# Reading a nanobody's interface with phosphoribosylglycinamide formyltransferase

The target is phosphoribosylglycinamide formyltransferase.

Target sequence: MVRYSATECRQRLRELCLAQTGASERLSHGEPAWFVTRQFATLADHHHDDRFAFWAAAPEGAQQRWIAADPERFFRPPYVGGRGWIGVYLDVEQDWDDIAEIVGDAHATVTAGRRRASGSGISG

Starting nanobody, numbered sequentially along the chain: QLQLVESGGGLVQAGGSLRLSCTASGSTRSMGWFRQGPGKEREFVAYIRARSGRTYYADSVKGRFTISRDNAKNTLYLQMNSLKSEDTAVYYCAAYTPGPSFRLVWGKGTRVTVSS

Folding the sequences together gives this model.
């Protein structure tokens, strides 16, 4: 596990998010946020505590799993936590392979929701 | 549909050991074990990543439980050692589906009772 500076964490997270197919970046509530039509991740610097973190969409069961595995690295974020999103602290040592998996799963979760909505719609 | 079948539950004395198995009817992504004790919410126990084989454990079971997978048999295992009464629960196998659906599928559970 490695602890990077806030500047390095922001850069590394941005690179991971923008590497996802169709991803774009824009500000949401003053923080960088990443979208594939819908938001799948956002930075959260000092939003509800004195912590530096990001929030990401997550597939069913993943929020509980990550938090139970390491509550010092993972948490239930405000606002979106009830929808199963995962919070990830960046002001501690982190395993960036875990972060890469979380970002990939966030993108896949949002993309799967898009496909279901499209598939039930109009085609044909 | 992907189906998961757990086995290996039973009655065991505290300090004892038990091995749970979960056989999947087809391919899965990553898999894990959850449990639900009497009057409690379902909680995470252990997880294994599909490709890397990396494992994760809840703090309450670290050092006592070991998750493993035999890909040739489509079978997930949970070796439970040094069992405690608080480990009494129904243990559920869970797996993510492959392909674009990315859904979590649950087994029916297997009961573990740890007596003093």
């Amino acid at each position: 596990m490695v602890r990077y500076s806030a500047t390095e964490c922001r850069q590394r997270l941005r690179e991971l998010c923008l590497a996802q197919t169709g991803a774009s970046e824009r500000l949401s509530h003053g923080e960088p946020a990443w979208f594939v039509t819908r938001q799948f991740a956002t930075l959260a610097d000092h939003h509800h505590d004195d912590r530096f973190a990001f929030w990401a969409a997550a597939p069913e069961g993943a929020q509980q799993r990550w938090i139970a595995a390491d509550p010092e690295r993972f948490f239930r974020p405000p606002y979106v936590g009830g929808r199963g999103w995962i919070g990830v602290y960046l002001d501690v040592e982190q395993d960036w392979d875990d972060i890469a998996e979380i970002v990939g799963d966030a993108h896949a979760t949002v993309t799967a929701g898009r496909r279901r909505a499209s598939g039930s719609g109009i085609s044909g | 549909q992907l189906q998961l079948v757990e086995s290996g539950g039973g009655l065991v004395q505290a300090g004892g050991s038990l091995r749970l198995s979960c056989t999947a009817s087809g391919s899965t992504r990553s898999m894990g074990w959850f449990r639900q004790g009497p009057g409690k919410e379902r909680e995470f126990v252990a997880y294994i990543r599909a490709r890397s084989g990396r494992t994760y454990y809840a703090d309450s079971v670290k050092g006592r439980f070991t998750i493993s997978r035999d890909n040739a048999k489509n079978t997930l295992y949970l070796q439970m050692n040094s069992l405690k009464s608080e480990d009494t629960a129904v243990y559920y196998c869970a797996a993510y589906t492959p392909g674009p659906s990315f859904r979590l599928v649950w087994g029916k559970g297997t009961r573990v009772t740890v007596s003093s």

Every structure and outcome here comes from computation rather than measurement.

## The binder's third loop

Assume Y96D/F102H is introduced. Is binding predicted to drop? Yes, steeply. The binder's Tyr96 rests on target Pro59 and hydrogen-bonds to the Glu60 backbone, while its Phe102 lies against target Pro59, Asp105 and Ala108. More polar side chains probably suit this patch poorly, but the variant cannot be placed reliably, and neither change can be blamed alone.

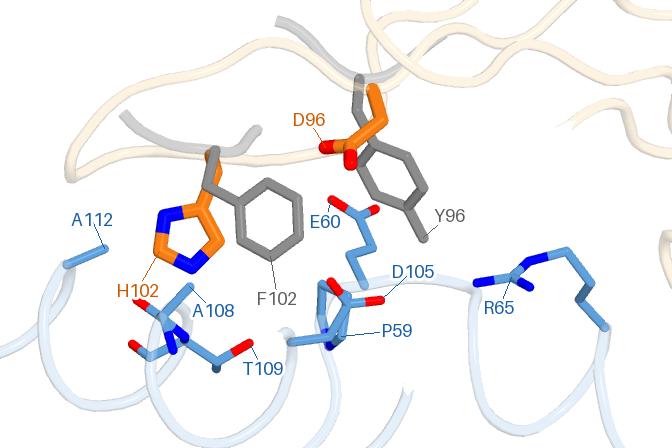
Y96D/F102H laid onto the earlier pose near target Pro59, Glu60 and Ala108, with old side chains gray, new ones orange and target residues blue. These views use one predicted model apiece and draw its polar contacts as dashes; the discussion ignores those that don't recur across predictions.

What is your call on P100Y/S101Q: keep, cut or indifferent? Cut; predicted binding worsens. The binder's Pro100 leans on target Arg115, and its Ser101 grazes target Ala112 and Arg116. With no dependable pose for the variant, we can only suspect added bulk or the loss of proline's rigidity.

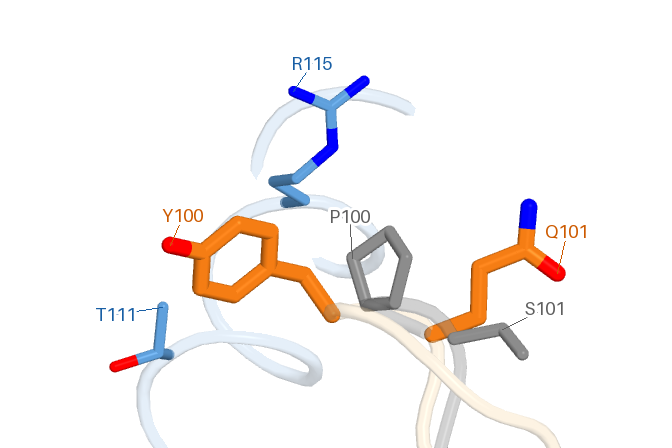
P100Y/S101Q beside target Thr111 and Arg115.

How does Y96R alter recognition of the target? Predicted recognition becomes far worse. This time binder Tyr96 changes alone, and no convincing complex emerges. A flexible, charged arginine is presumably a poor substitute for a ring that both covers target Pro59 and presents a hydroxyl to the Glu60 backbone.

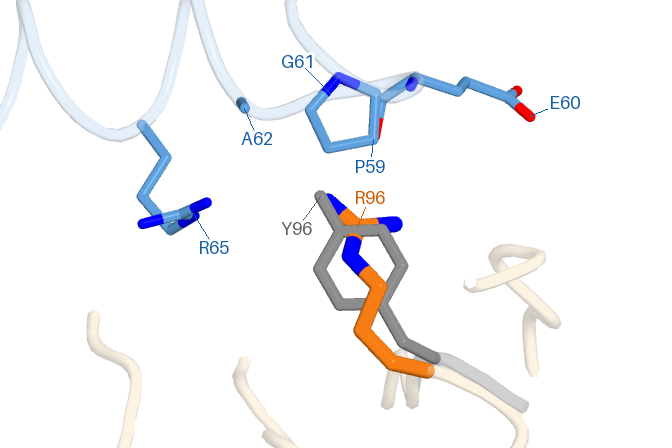
Y96R laid onto the earlier pose, with target Pro59, Glu60 and Arg65.

## Facing target Trp66 and the acidic helix

Could R49L/Y56F give a tighter hold? No, the modelled hold is much looser, and the pose uncertain. In the starting design, binder Arg49 forms salt bridges with target Asp98 and Glu101, while binder Tyr56 touches target Trp66 and hydrogen-bonds to Asp98. The changes remove two polar partners of Asp98 together, so their separate costs are unknown.

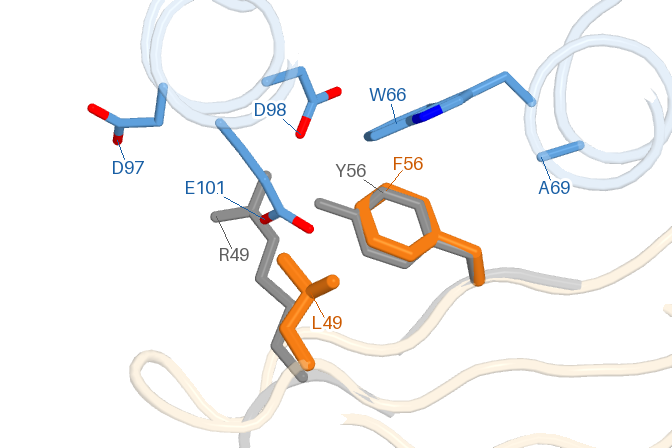
R49L/Y56F laid onto the earlier pose, with target Trp66, Asp98 and Glu101.

May I ask whether R49F reduces the binder's hold? No, the predicted hold becomes firmer, and this variant becomes the current lead. Binder position 49 gives up both salt bridges, but phenylalanine still lies against target Glu101 and now reaches Trp66. Covering that tryptophan may be worth more than charge pairs that compete with water.

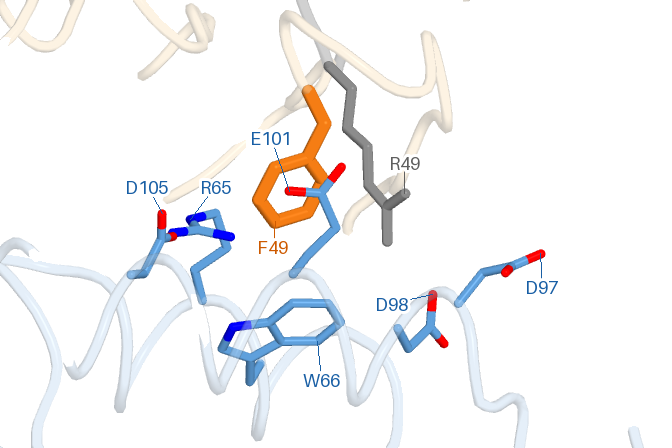
R49F among target Trp66, Asp98 and Glu101.

Suppose we make F49L/L104E. Is binding expected to fall? Yes, sharply, with no trustworthy pose remaining. In the current lead, binder Phe49 meets target Trp66 and Glu101, and binder Leu104 rests against target Glu60. Leucine keeps position 49 hydrophobic, whereas glutamate at 104 would set one acid beside another, making repulsion a plausible cause.

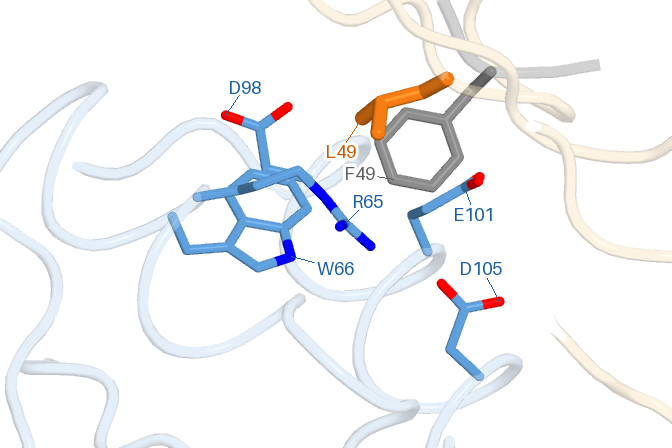
The F49L change, with target Trp66 and Glu101.

Would you keep F49L/R54H, cut it, or be indifferent? Keep; computed binding improves, and both changes enter the current lead. Binder Leu49 preserves the contacts with target Trp66 and Glu101. At binder position 54, histidine replaces salt bridges to target Asp95 and Asp98 with a hydrogen bond to Asp95, still touching Asp97.

Neither change earns the credit alone. Leucine is evidently acceptable here, however, which turns suspicion toward Y56F and L104E in the earlier pairs.

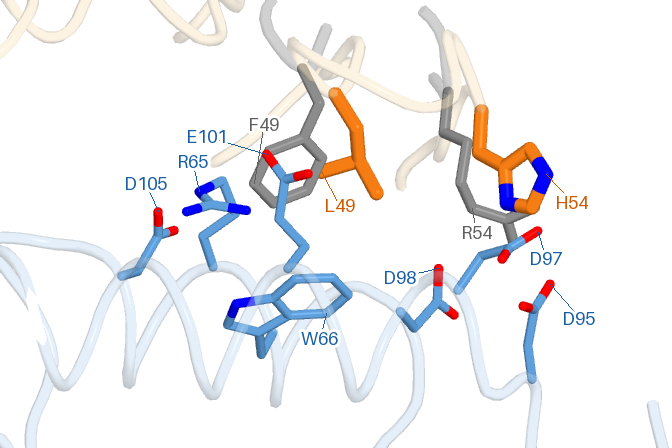
F49L/R54H near target Trp66, Asp95, Asp97 and Glu101.

## Around target Pro59 and Arg65

What does F102K do to recognition? In the prediction, it worsens greatly. The binder's Phe102 spans target Pro59, Asp105, Ala108 and Thr109. Lysine could in principle pair with Asp105, yet it yields no reliable pose, suggesting that this surface needs a broad nonpolar face more than a complementary charge.

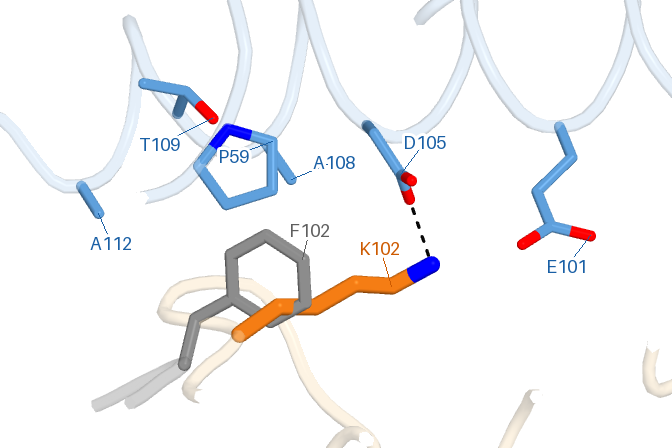
F102K with target Pro59, Asp105, Ala108 and Thr109.

Might Y47F/L49E tighten the hold? No, it is predicted to loosen greatly. Binder Tyr47 lies along target Arg65, and binder Leu49 against target Trp66 and Glu101. The variant's placement is unresolved, but an acid next to Glu101 seems a likelier problem than the missing hydroxyl at 47.

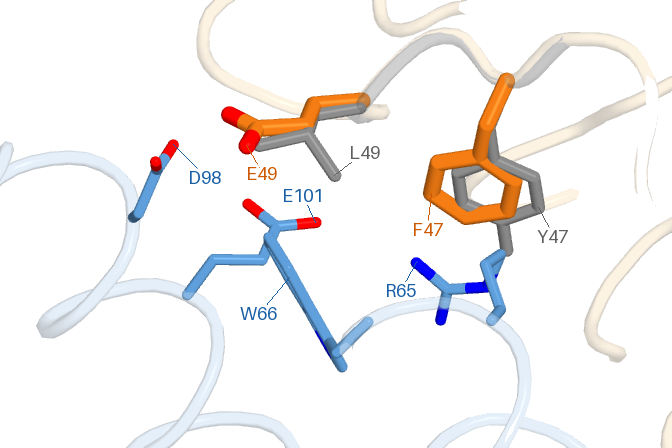
Y47F/L49E laid onto the earlier pose, with target Arg65, Trp66 and Glu101.

Does H54N/Y96T weaken the hold? Yes, the computed hold is much reduced, with no settled pose. Asparagine might still supply binder His54's hydrogen bond to target Asp95, but threonine is probably too short to reach target Pro59 and Glu60 as binder Tyr96 does. That reading agrees with Y96R, though this pair cannot prove it.

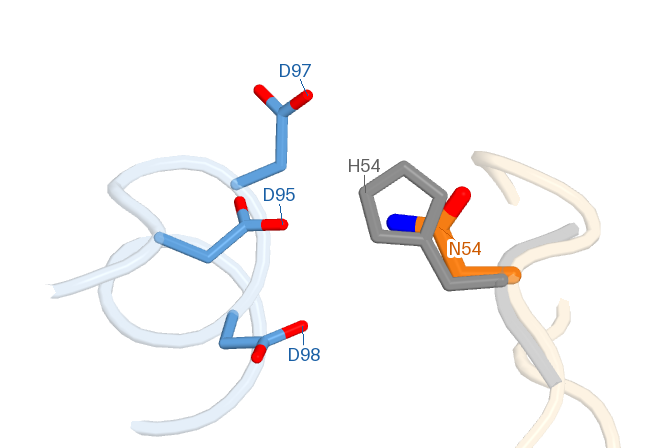
The H54N change laid onto the earlier pose, with target Asp95, Asp97 and Asp98.

Assume Y47Q goes in. Is binding predicted to drop? No, it is predicted to stay about level, and the current lead keeps Tyr47. Glutamine maintains contact with target Arg65 and adds a hydrogen bond to it. Elsewhere, binder Arg51 gains contact with target Glu101, and binder Tyr56 a hydrogen bond to target Arg73. Extra contacts, then, need not bring a net gain.

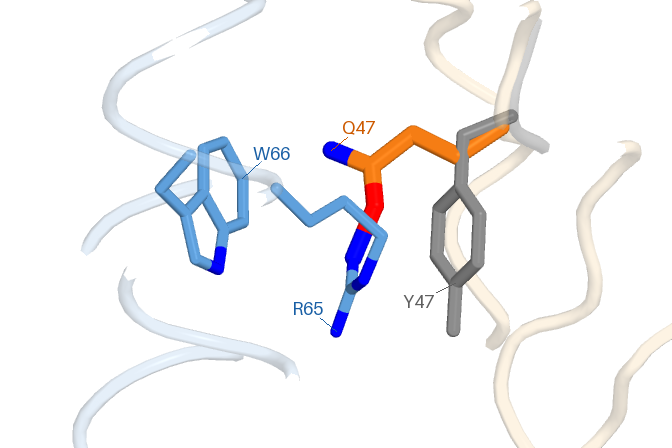
Y47Q beside target Arg65 and Trp66.

Give me a call on L49K/Y96D: keep, cut or indifferent? Cut; modelled binding is far worse, and the complex is poorly defined. Lysine puts a charge where binder Leu49 meets target Trp66 and Glu101, while aspartate replaces the binder's ring beside target Pro59 and Glu60. Losing Tyr96 could be explanation enough, so we learn little about the lysine.

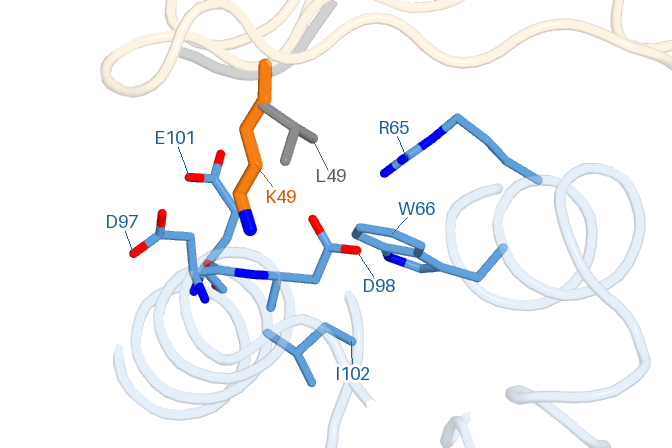
The L49K change laid onto the earlier pose, with target Trp66, Asp98 and Glu101.

## Along the target helix from Glu101 to Arg116

How does R29K/S101D affect recognition? Predicted recognition improves, and both changes join the current lead. Binder Arg29's salt bridge to target Asp105 gives way to a glancing lysine contact. Binder Asp101, like the serine before it, only brushes target Ala112 and Arg116. These contacts do not explain the gain, although longer-range attraction to target Arg115 and Arg116 may contribute.

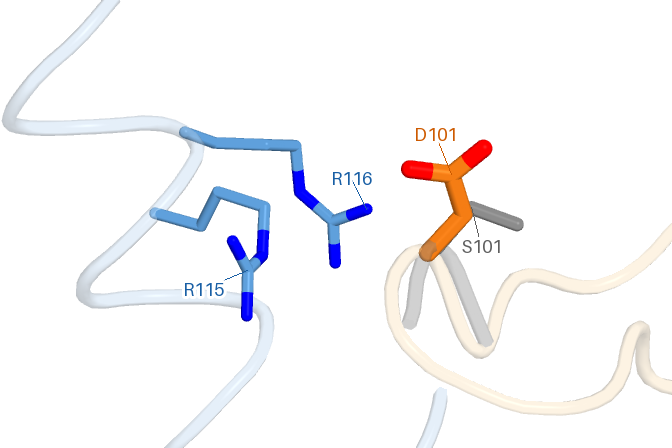
The S101D change near target Arg115 and Arg116.

Could F102L/L104H strengthen the grip? No, a far looser grip is predicted, without a credible pose. Leucine offers less flat surface than binder Phe102 to the target patch around Pro59 and Ala108, and histidine puts a polar ring where binder Leu104 meets target Glu60. Either could be costly.

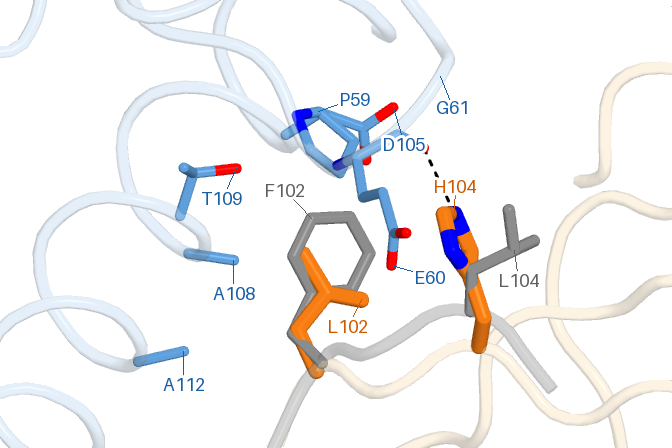
F102L/L104H with target Pro59, Glu60, Asp105 and Ala108.

And D101E, if I may ask: does it reduce the hold? No, the expected hold is essentially unaffected, so the current lead retains Asp101. Light contact with target Ala112 and Arg116 becomes a backbone hydrogen bond to Arg116. Both side chains are acidic, and their length seems to matter little at this edge.

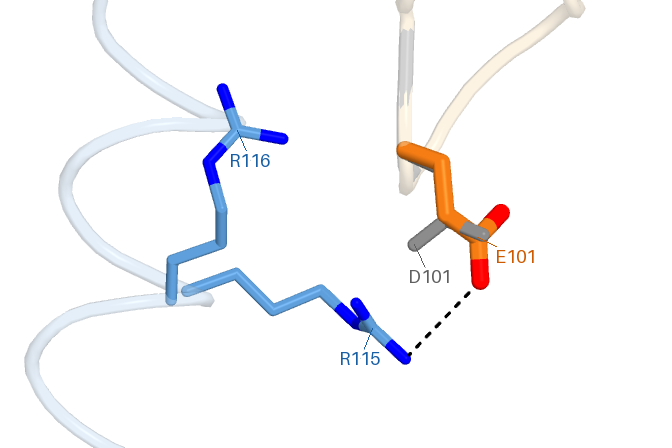
D101E beside target Arg115 and Arg116.

Imagine introducing F102P. Is binding predicted to fall? Yes, by a large margin. Of the target residues beneath binder Phe102, proline retains Ala108 and loses Pro59, Asp105 and Thr109. Binder Asp101 settles against target Ala112, but binder Pro100 leaves target Arg115, and binder Ala50 loses its backbone hydrogen bond to target Glu101. The ring may therefore help seat the wider interface.

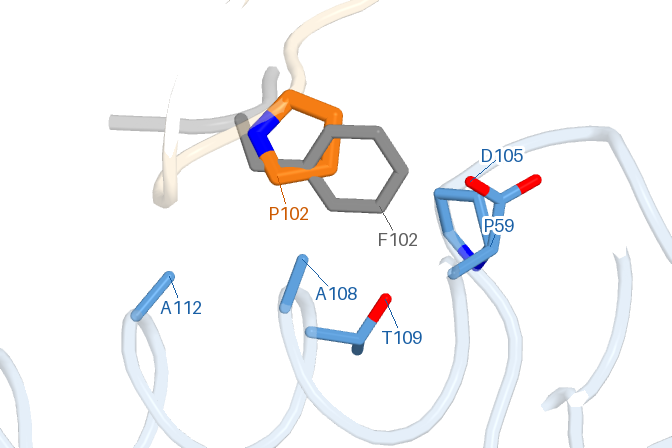
F102P with target Pro59, Asp105, Ala108 and Thr109.

Keep, cut or indifferent for S30N/L49F? Cut; predicted binding is much worse. Binder Ser30 hydrogen-bonds to target Glu101, whereas asparagine bonds to Asp105. Binder Ala50 also loses its backbone bond to Glu101, although binder Tyr56 gains a hydrogen bond to target Arg73. Phenylalanine at 49 meets target Trp66, Asp98 and Glu101 just as leucine does, and it was favorable earlier, so disruption by S30N is the likelier explanation.

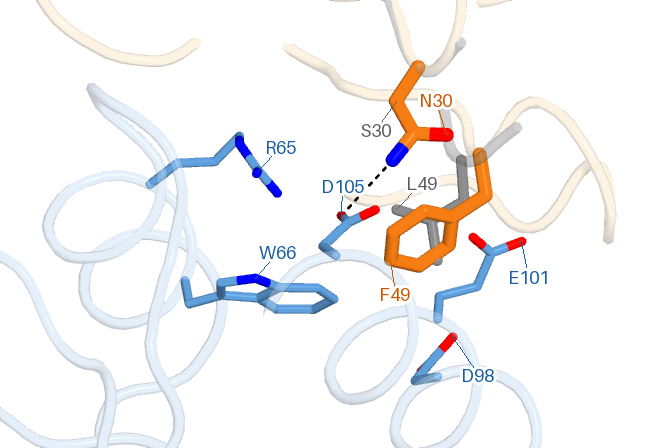
S30N/L49F among target Trp66, Asp98, Glu101 and Asp105.

## The whole interface

The best design carries R29K/R49L/R54H/S101D. Its interface is confidently modelled, and its predicted binding is far better than that of the start.

Final sequence: QLQLVESGGGLVQAGGSLRLSCTASGSTKSMGWFRQGPGKEREFVAYILARSGHTYYADSVKGRFTISRDNAKNTLYLQMNSLKSEDTAVYYCAAYTPGPDFRLVWGKGTRVTVSS

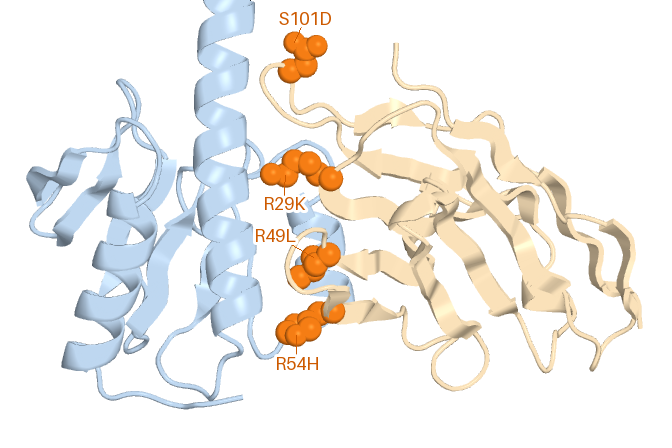
The final complex, with the target pale blue, the binder pale orange and side chains that differ from the start as orange spheres.

So what does this target want? The predictions favor aromatic rings around target Pro59: binder Tyr96, which also bonds to the target's Glu60 backbone, and binder Phe102, which extends onto the helix. At binder position 49 they favor a hydrophobic leucine or phenylalanine against target Trp66.

Along the acidic stretch, the favored design relies on hydrogen bonds. Binder Ser30 and the backbones of Ala50 and Arg51 engage target Glu101, binder His54 engages target Asp95 and Asp98, and binder Tyr56 also engages that Asp98. There is more latitude at binder position 47, which accepts tyrosine or glutamine, and at 101, which accepts either acid.

Above all, the predictions argue against replacing the binder's rings at 96 and 102. Less certainly, because the evidence comes from paired changes, they discourage acids at 49 or 104, bulk at 100, and removing the hydroxyls at 30 and 56.